The surface this minibinder covers on its target, a CoA-binding protein from a Gammaproteobacteria bacterium, centers on a loop carrying lysine, proline, tryptophan and methionine. Nearby helices add another proline and tryptophan, a serine, a glutamate and another lysine.

Target sequence: MVVSITEGEIRNIFNNVKRVAVVGLSDKPWMPSVSISWYFDEIYDVVPVNPKHVELMDRPCYPSLADVPGQVDMAVIFQRSEEVPRHVDAAIAKGVRYFWMQSGIRNRAARDRLEAAGLFVVEDRCSKVDHMMLSR

Starting binder sequence: MPYYLTRREIRRAIAALASMPPEKFEERLAEMLEYFRSGGYDSEFLAEILAEAFEAYLRRRNQ

A model of the two together, with the target as the first chain:
Amino acid sequence: MVVSITEGEIRNIFNNVKRVAVVGLSDKPWMPSVSISWYFDEIYDVVPVNPKHVELMDRPCYPSLADVPGQVDMAVIFQRSEEVPRHVDAAIAKGVRYFWMQSGIRNRAARDRLEAAGLFVVEDRCSKVDHMMLSR
Amino acid sequence: MPYYLTRREIRRAIAALASMPPEKFEERLAEMLEYFRSGGYDSEFLAEILAEAFEAYLRRRNQ
């Protein structure tokens, strides 16, 4: 179902999240993935996911969503659109509820697989901007 | 809205760079300044960031 996400749906996501995995978090502190992670770290439990690093944000960085200990409510994706499908199986196996592709990132095949598995998918939106505008 | 850093986030990024070894600090600072330049920040702003970054770097080495 290709329908524009509503403000109510976005608010519902943010009200039901405790732990956020940031997939593709950069070690370059000026990059958007870092800015967004710093923002969410004041609100949620933020877990870095990136196979290139063992530590980011002074905490363990895990090679995949499947490797994160405990529950992950939302996965925020900073991967090029063609790389997104690599994370689908791990997100499903982990029981991720919300799969959020950041600005400029979208993948129809990944979305279809995730939605078929019951995950709620957001494409091509900045989660930090939406949170600032739609949450208190 | 674009992914612009707040002043607080810029200071936080500078602090992270300032804690790096000398060779890494210079490399990362150059990358950061180029990122800001390509994002439309003017040369006066870039000069301020450069000066602030080196000041922070030198301060850490003098503690």

At the start, the binder's first helix sets A13, A16 and L17 against target P29, and R12 against target W38. Its R8 forms a salt bridge with target E42, while E9 pairs with target K128 and hydrogen-bonds to target S35. From the second helix, binder R28, E31, M32 and Y35 gather around target W30.

All structures and outcomes here are computed predictions, with no experiment behind them. Each variant is made from the best design so far, the incumbent, and judged against it. Residues belong to the binder unless marked as the target's.

Does R12->Q/A13->H make a better or a worse binder? A far worse one, by prediction. In the first helix, R12 lies against target W38 and A13 against target P29. The variant cannot be placed reliably, so its contacts are unknown. Glutamine may cover the tryptophan less well, or histidine may crowd the proline, but neither mutation is tested alone.

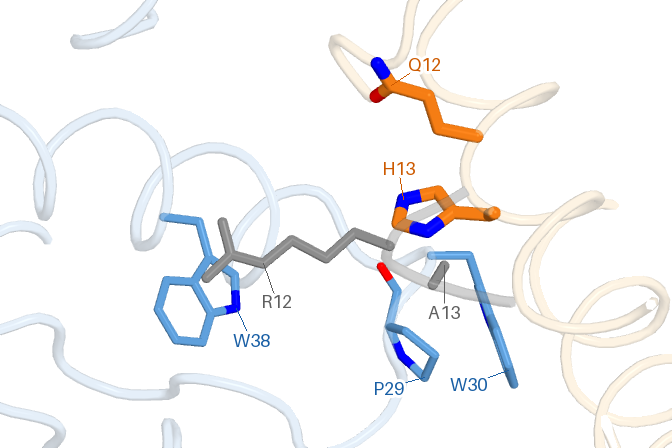
R12->Q/A13->H is shown with target P29, W30 and W38, with old side chains in gray, new ones in orange and target residues in blue. Here and below, any dashes link polar atoms that lie close in one sampled model; the description keeps to bonds found in a majority of the models.

Does R12->L/E31->P strengthen the binder's hold on the target? No, predicted binding gets much weaker. The original residues touch the target's two tryptophans, R12 at W38 and E31 at W30, and no dependable pose emerges without them. Proline lacks the backbone hydrogen a helix needs and may distort the second helix, though losing the arginine could also matter.

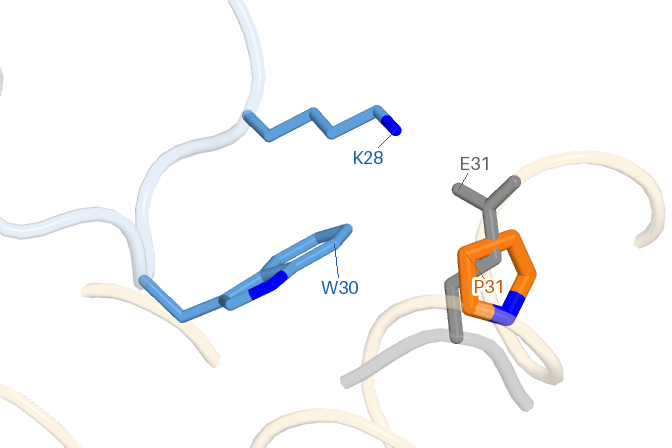
E31->P is shown near target K28 and W30, with the variant laid onto the incumbent's pose.

Following Y3->H/E31->Q, how does the binder compare with the incumbent? It is predicted to bind worse. Y3, in the opening loop, rests on target P32, and E31 on target W30. Histidine offers a smaller, more polar ring and glutamine removes a charge, but the variant's placement is too uncertain to show which matters.

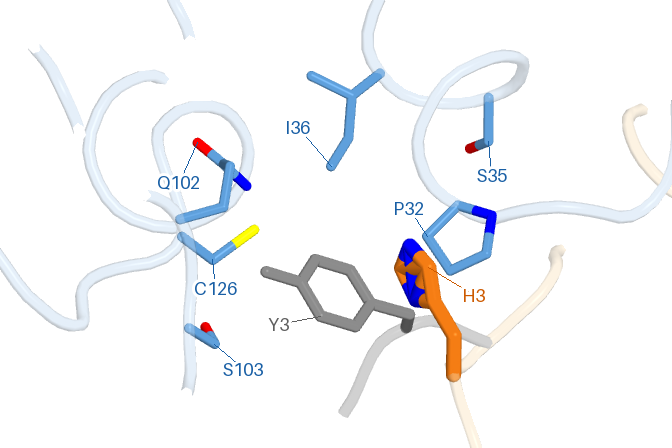
Y3->H is shown with target P32, S35, I36 and neighboring residues.

True or false: M1->S/A13->V weakens the binder. False, it is predicted to bind more strongly, and it becomes the incumbent. Position 1 has no lasting contact with either side chain. At position 13, alanine reaches only target P29, whereas valine reaches target P29, W30 and W38. F36 also gains contact with target W30, while L5 leaves that ring and L17 leaves target P29. Valine filling a hydrophobic hollow is the likely explanation, although the two mutations are not separated.

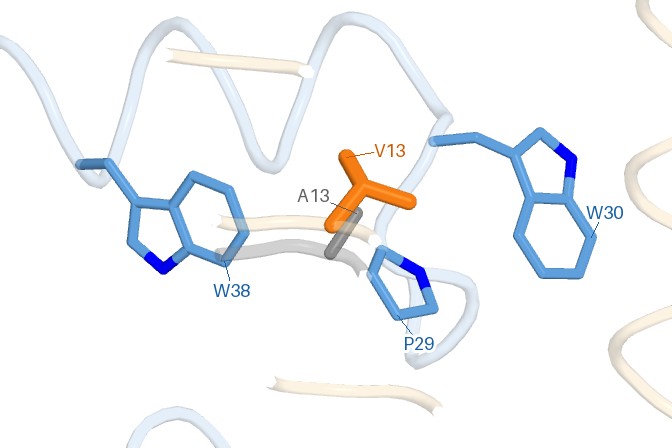
A13->V is shown with target P29, W30 and W38.

Would R28->I be a better or a worse variant to order? Much worse; predicted binding drops sharply. R28, in the second helix, forms a salt bridge with target D27 and lies against target K28 and W30, despite sharing the lysine's charge. Isoleucine yields no trustworthy pose. It cannot form the bridge, and its branched shape may fit poorly here.

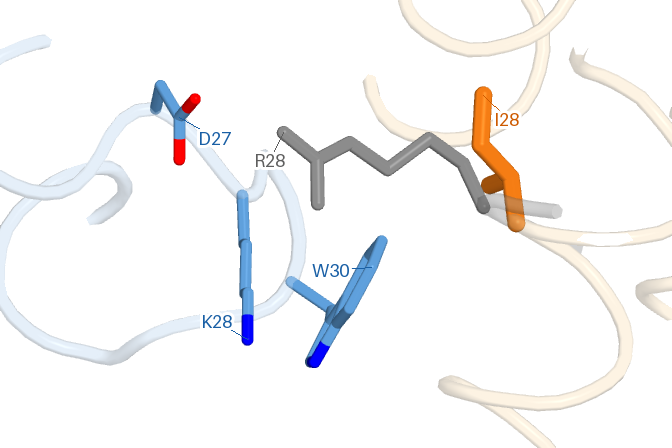
R28->I is shown near target D27, K28 and W30, with the variant laid onto the incumbent's pose.

Can you judge whether M20->I improves or worsens the binder? It comes out far worse in the prediction. M20, in the loop after the first helix, touches target P29. Isoleucine makes no steady contact, and R28 also stops leaning on target K28. These small changes do not readily explain so large a drop.

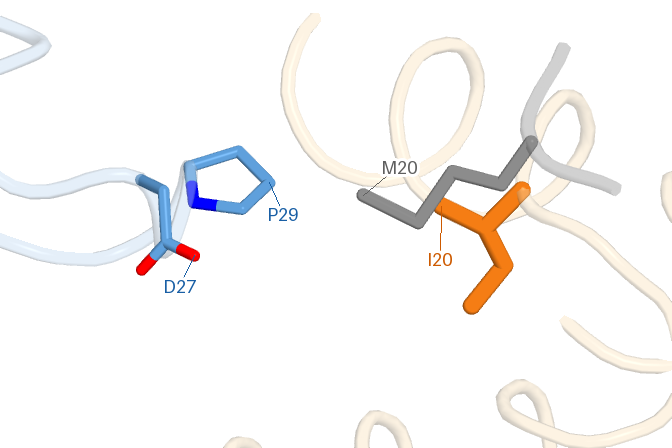
M20->I is shown with target D27 and P29.

Does Y35->F tighten the binder's grip? No, predicted binding stays roughly where it is, and the incumbent stands. Both rings sit against target W30 and M31, suggesting that the hydroxyl adds little. Nearby, E31 takes over from R28 in resting against target K28.

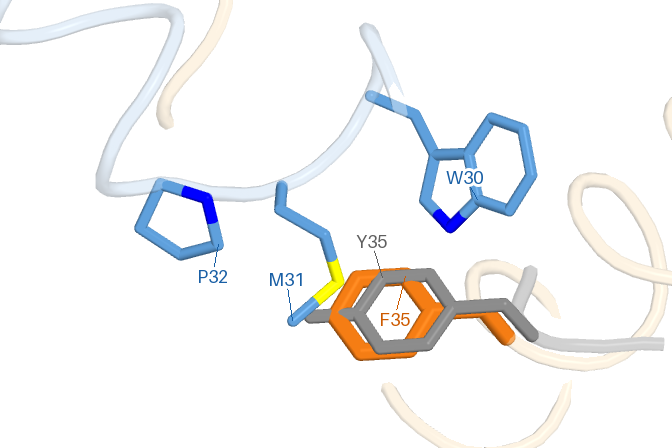
Y35->F is shown with target W30, M31 and P32.

After E9->G/A16->E, where does the binder stand against the incumbent? It is predicted to bind far worse, and its pose is unresolved. Glycine removes the side chain that links position 9 to target S35 and K128, and it tends to loosen helices. Glutamate at 16 puts a charge where alanine meets the nonpolar target P29. Either could be costly.

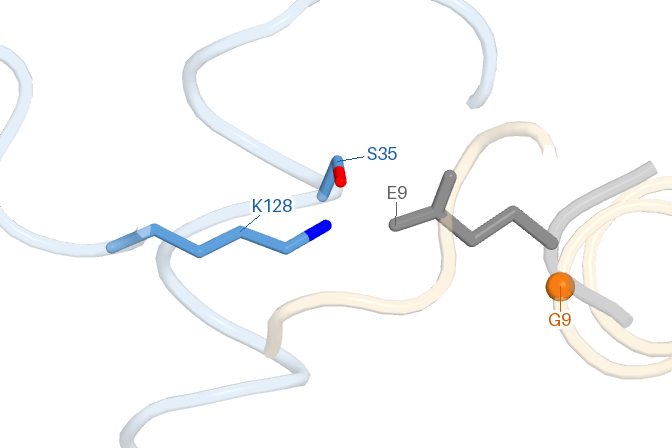
E9->G is shown near target S35 and K128, with the variant laid onto the incumbent's pose.

True or false: M20->K/R28->S makes a weaker binder. False, modelled binding is stronger, and both mutations are carried forward. K20 gives up the contact with target P29. S28 still touches target W30 but loses the bridge to target D27, and E31 now lies against target K28. Removing a positive charge beside that lysine may help, though neither mutation is isolated. Evidently neither the methionine's contact nor the arginine's bridge is indispensable, so their loss alone is unlikely to explain the earlier isoleucine results.

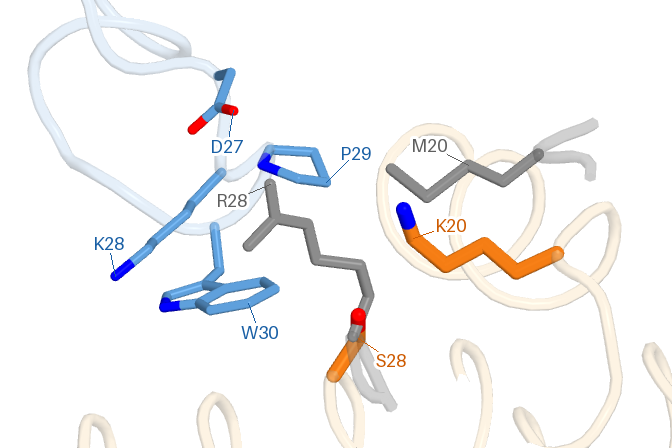
M20->K/R28->S is shown with target D27, K28, P29 and W30.

If you ordered E31->G/Y35->F, would you expect it to bind better or worse than the incumbent? Worse, according to the prediction. In the incumbent, E31 lies against target K28 and W30 and forms a salt bridge with that lysine; glycine only grazes the tryptophan. F35 maintains contact with target W30 and M31 and also reaches target P32. Since Y35->F alone changes little in an earlier design, the glycine is the likelier cause.

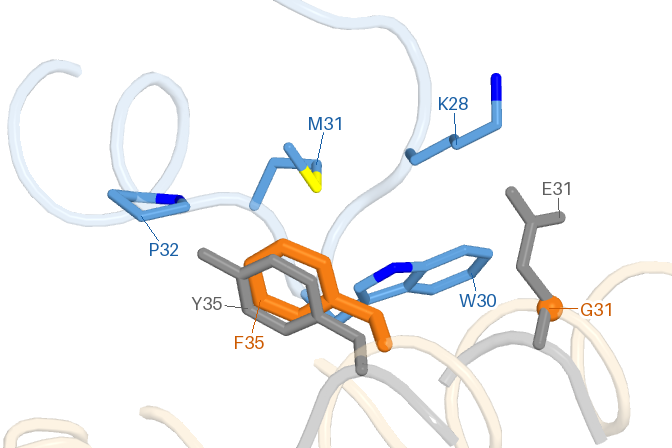
E31->G/Y35->F is shown with target K28, W30, M31 and P32.

Does A16->I turn this into a better or a worse binder? A better one, by prediction, and this variant becomes the incumbent. Alanine touches only target P29, while isoleucine spans target P29 and W38. One helical turn from V13, the larger hydrophobic side chain probably buries more of the same nonpolar patch.

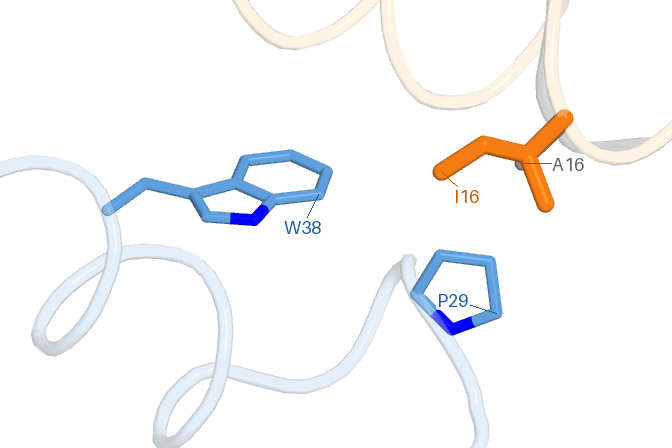
A16->I is shown with target P29 and W38.

Does S28->G/E31->T strengthen the hold on the target? No, predicted binding gets much weaker. In the second helix, S28 rests against target W30, which glycine hardly reaches. Threonine at 31 still meets that tryptophan but loses glutamate's packing and salt bridge with target K28, and the bridge from R8 to target E42 disappears too. The lost charge pairs and a helix loosened by glycine could both contribute, but the mutations are not tested separately.

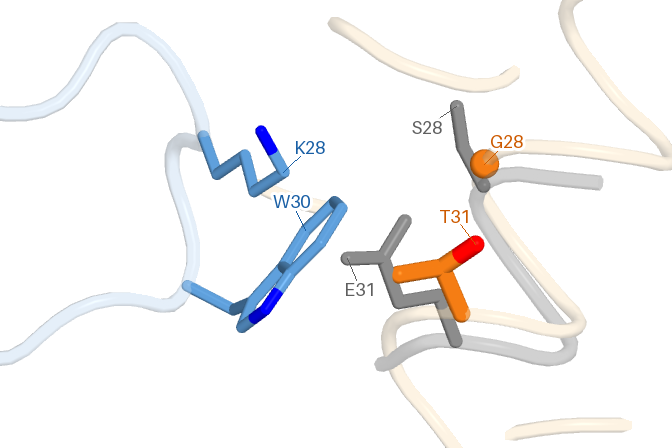
S28->G/E31->T is shown with target K28 and W30.

Following Y3->F, how does binding compare with the incumbent's? It is predicted to be comparable, and the mutation is not kept. Although Y3 touches target P32 in the starting design, it has no stable contact in the incumbent. Phenylalanine makes none either, which fits the unchanged outcome.

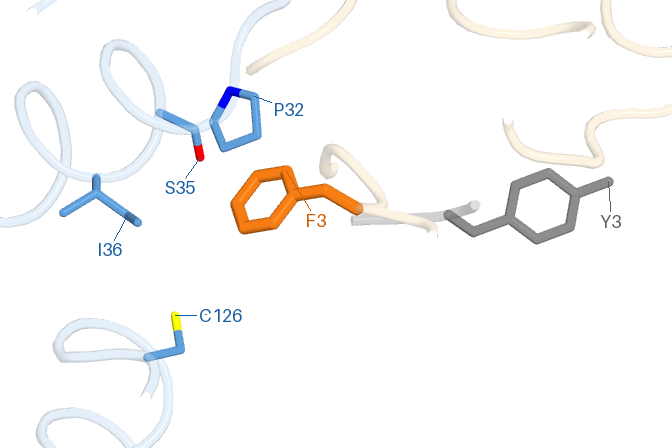
Y3->F is shown near target P32, S35, I36 and C126, with the incumbent laid onto the variant's pose.

True or false: Y4->R/L50->E weakens binding. True, predicted binding is weaker. Y4, in the opening loop, hydrogen-bonds to the backbone of target W30 and covers target P32 and S35. Arginine keeps none of this, and the bridge from R8 to target E42 also goes, although L5 gains contact with target W30. Position 50, in the third helix, stays off the target either way, so suspicion falls on losing the tyrosine.

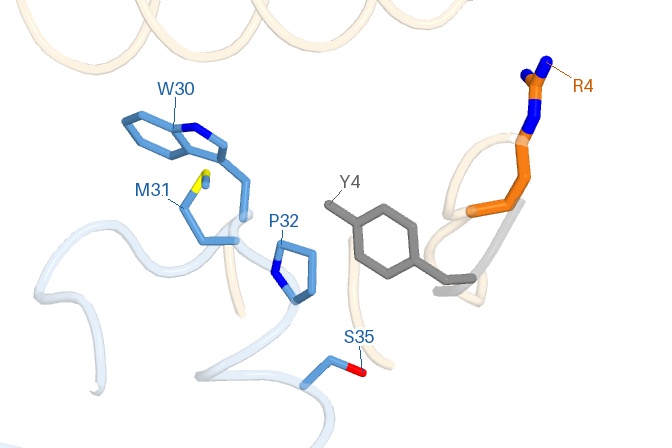
Y4->R is shown with target W30, M31, P32 and S35.

Would you expect better or worse binding if you ordered Y3->F/Y4->R? Neither; it is predicted to be about the same, and the incumbent stays. R4 again lacks the tyrosine's contacts, but F3 now settles against target P32, S35 and I36, and L5 meets target W30. An aromatic ring next door seems able to stand in for the one removed.

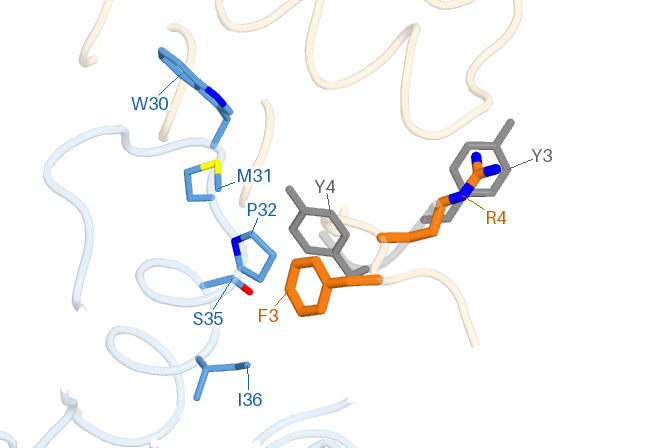
Y3->F/Y4->R is shown with target W30, M31, P32, S35 and I36.

Does L50->E alone give a better or a worse binder? Neither; computed binding stays comparable, and the mutation is set aside. Neither leucine nor glutamate engages the target from this position. This supports the inference that Y4->R drives the decline when the two come together.

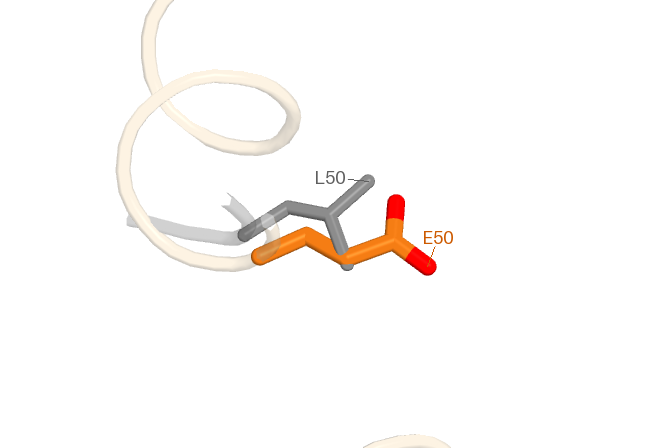
L50->E is shown with no target residue close enough to be drawn.

Does E9->W make the binder hold on more firmly? No, predicted binding becomes far weaker. Tryptophan hydrogen-bonds to the backbone of target P29 and touches target V34, S35 and W38, but it gives up glutamate's polar links to target S35 and K128. Y4 also loses its hydrogen bond, R8 its salt bridge and R12 its contact with target W38. The bulky ring appears to disrupt more than it supplies.

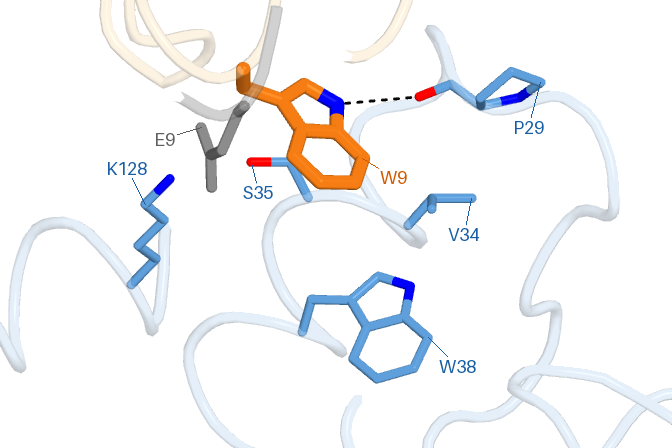
E9->W is shown with target P29, V34, S35, W38 and K128.

With I16->Q/M32->Y, how does the binder measure up to the incumbent? It is expected to bind far worse, and no reliable placement is found. Glutamine brings a polar group where I16 covers target P29 and W38, while tyrosine puts a rigid ring where the flexible M32 meets target W30. Either could spoil the fit.

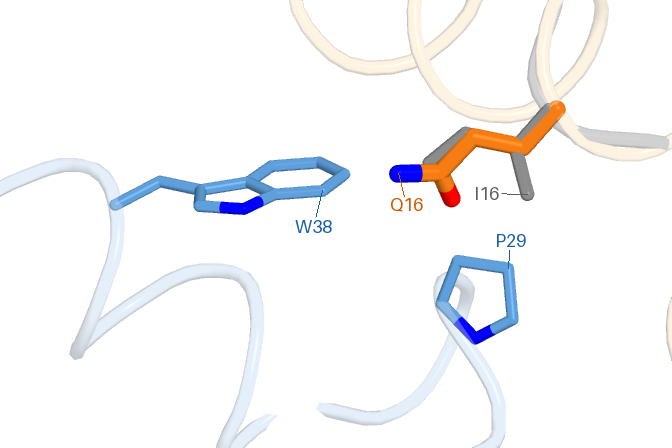
I16->Q is shown near target P29 and W38, with the variant laid onto the incumbent's pose.

True or false: L5->I/M32->L leaves the binder weaker. True, and by a wide margin in the prediction. Locally little changes: position 5 still only brushes target W30 and S35, and position 32 still meets target W30. Yet the whole binder shifts, losing the Y4 hydrogen bond, the R8 salt bridge and the packing of E31 against target K28. Altered branching may change how the binder seats, though the responsible mutation cannot be singled out.

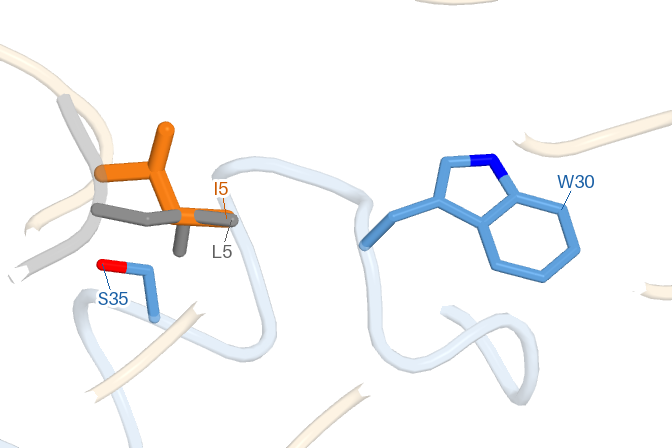
L5->I is shown with target W30 and S35.

The best design overall carries M1->S/A13->V/A16->I/M20->K/R28->S. It is predicted to bind far better than the starting design, and its interface is modelled with confidence.

Final binder sequence: SPYYLTRREIRRVIAILASKPPEKFEESLAEMLEYFRSGGYDSEFLAEILAEAFEAYLRRRNQ

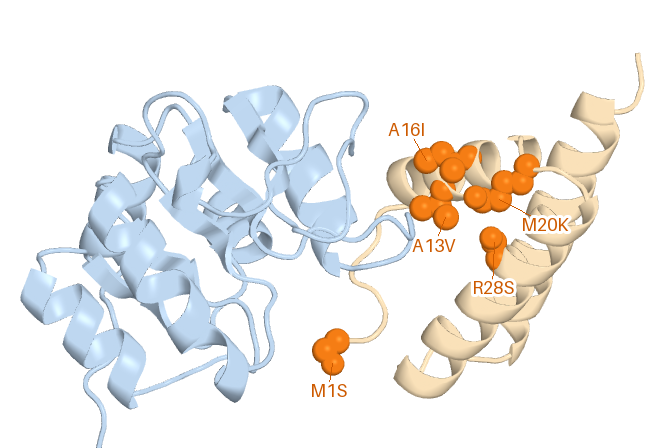
The final complex is shown with the target in pale blue, the binder in pale orange and side chains that differ from the start as orange spheres.

The predictions favor a binder that wraps the target's P29, W30 and W38 in well-fitted nonpolar surface. Valine at 13 and isoleucine at 16 span target P29 and W38, with R12 alongside, while L17, S28, E31, M32, Y35 and F36 surround target W30. Either tyrosine or phenylalanine serves at 35, and a small serine at 28 is favored together with lysine at 20. The opening loop does best with an aromatic ring against target P32 and S35, from Y4 or alternatively F3.

Around this core, the favored design keeps complementary charges: R8 for target E42, E9 for target K128 and E31 for target K28. The predictions disfavor tryptophan at 9 and isoleucine at 20 or 28. With less certainty, because the mutations come in pairs, they also argue against glycine or proline in the contacting helices, polar side chains at 13 and 16, and replacing R12, E31 or M32.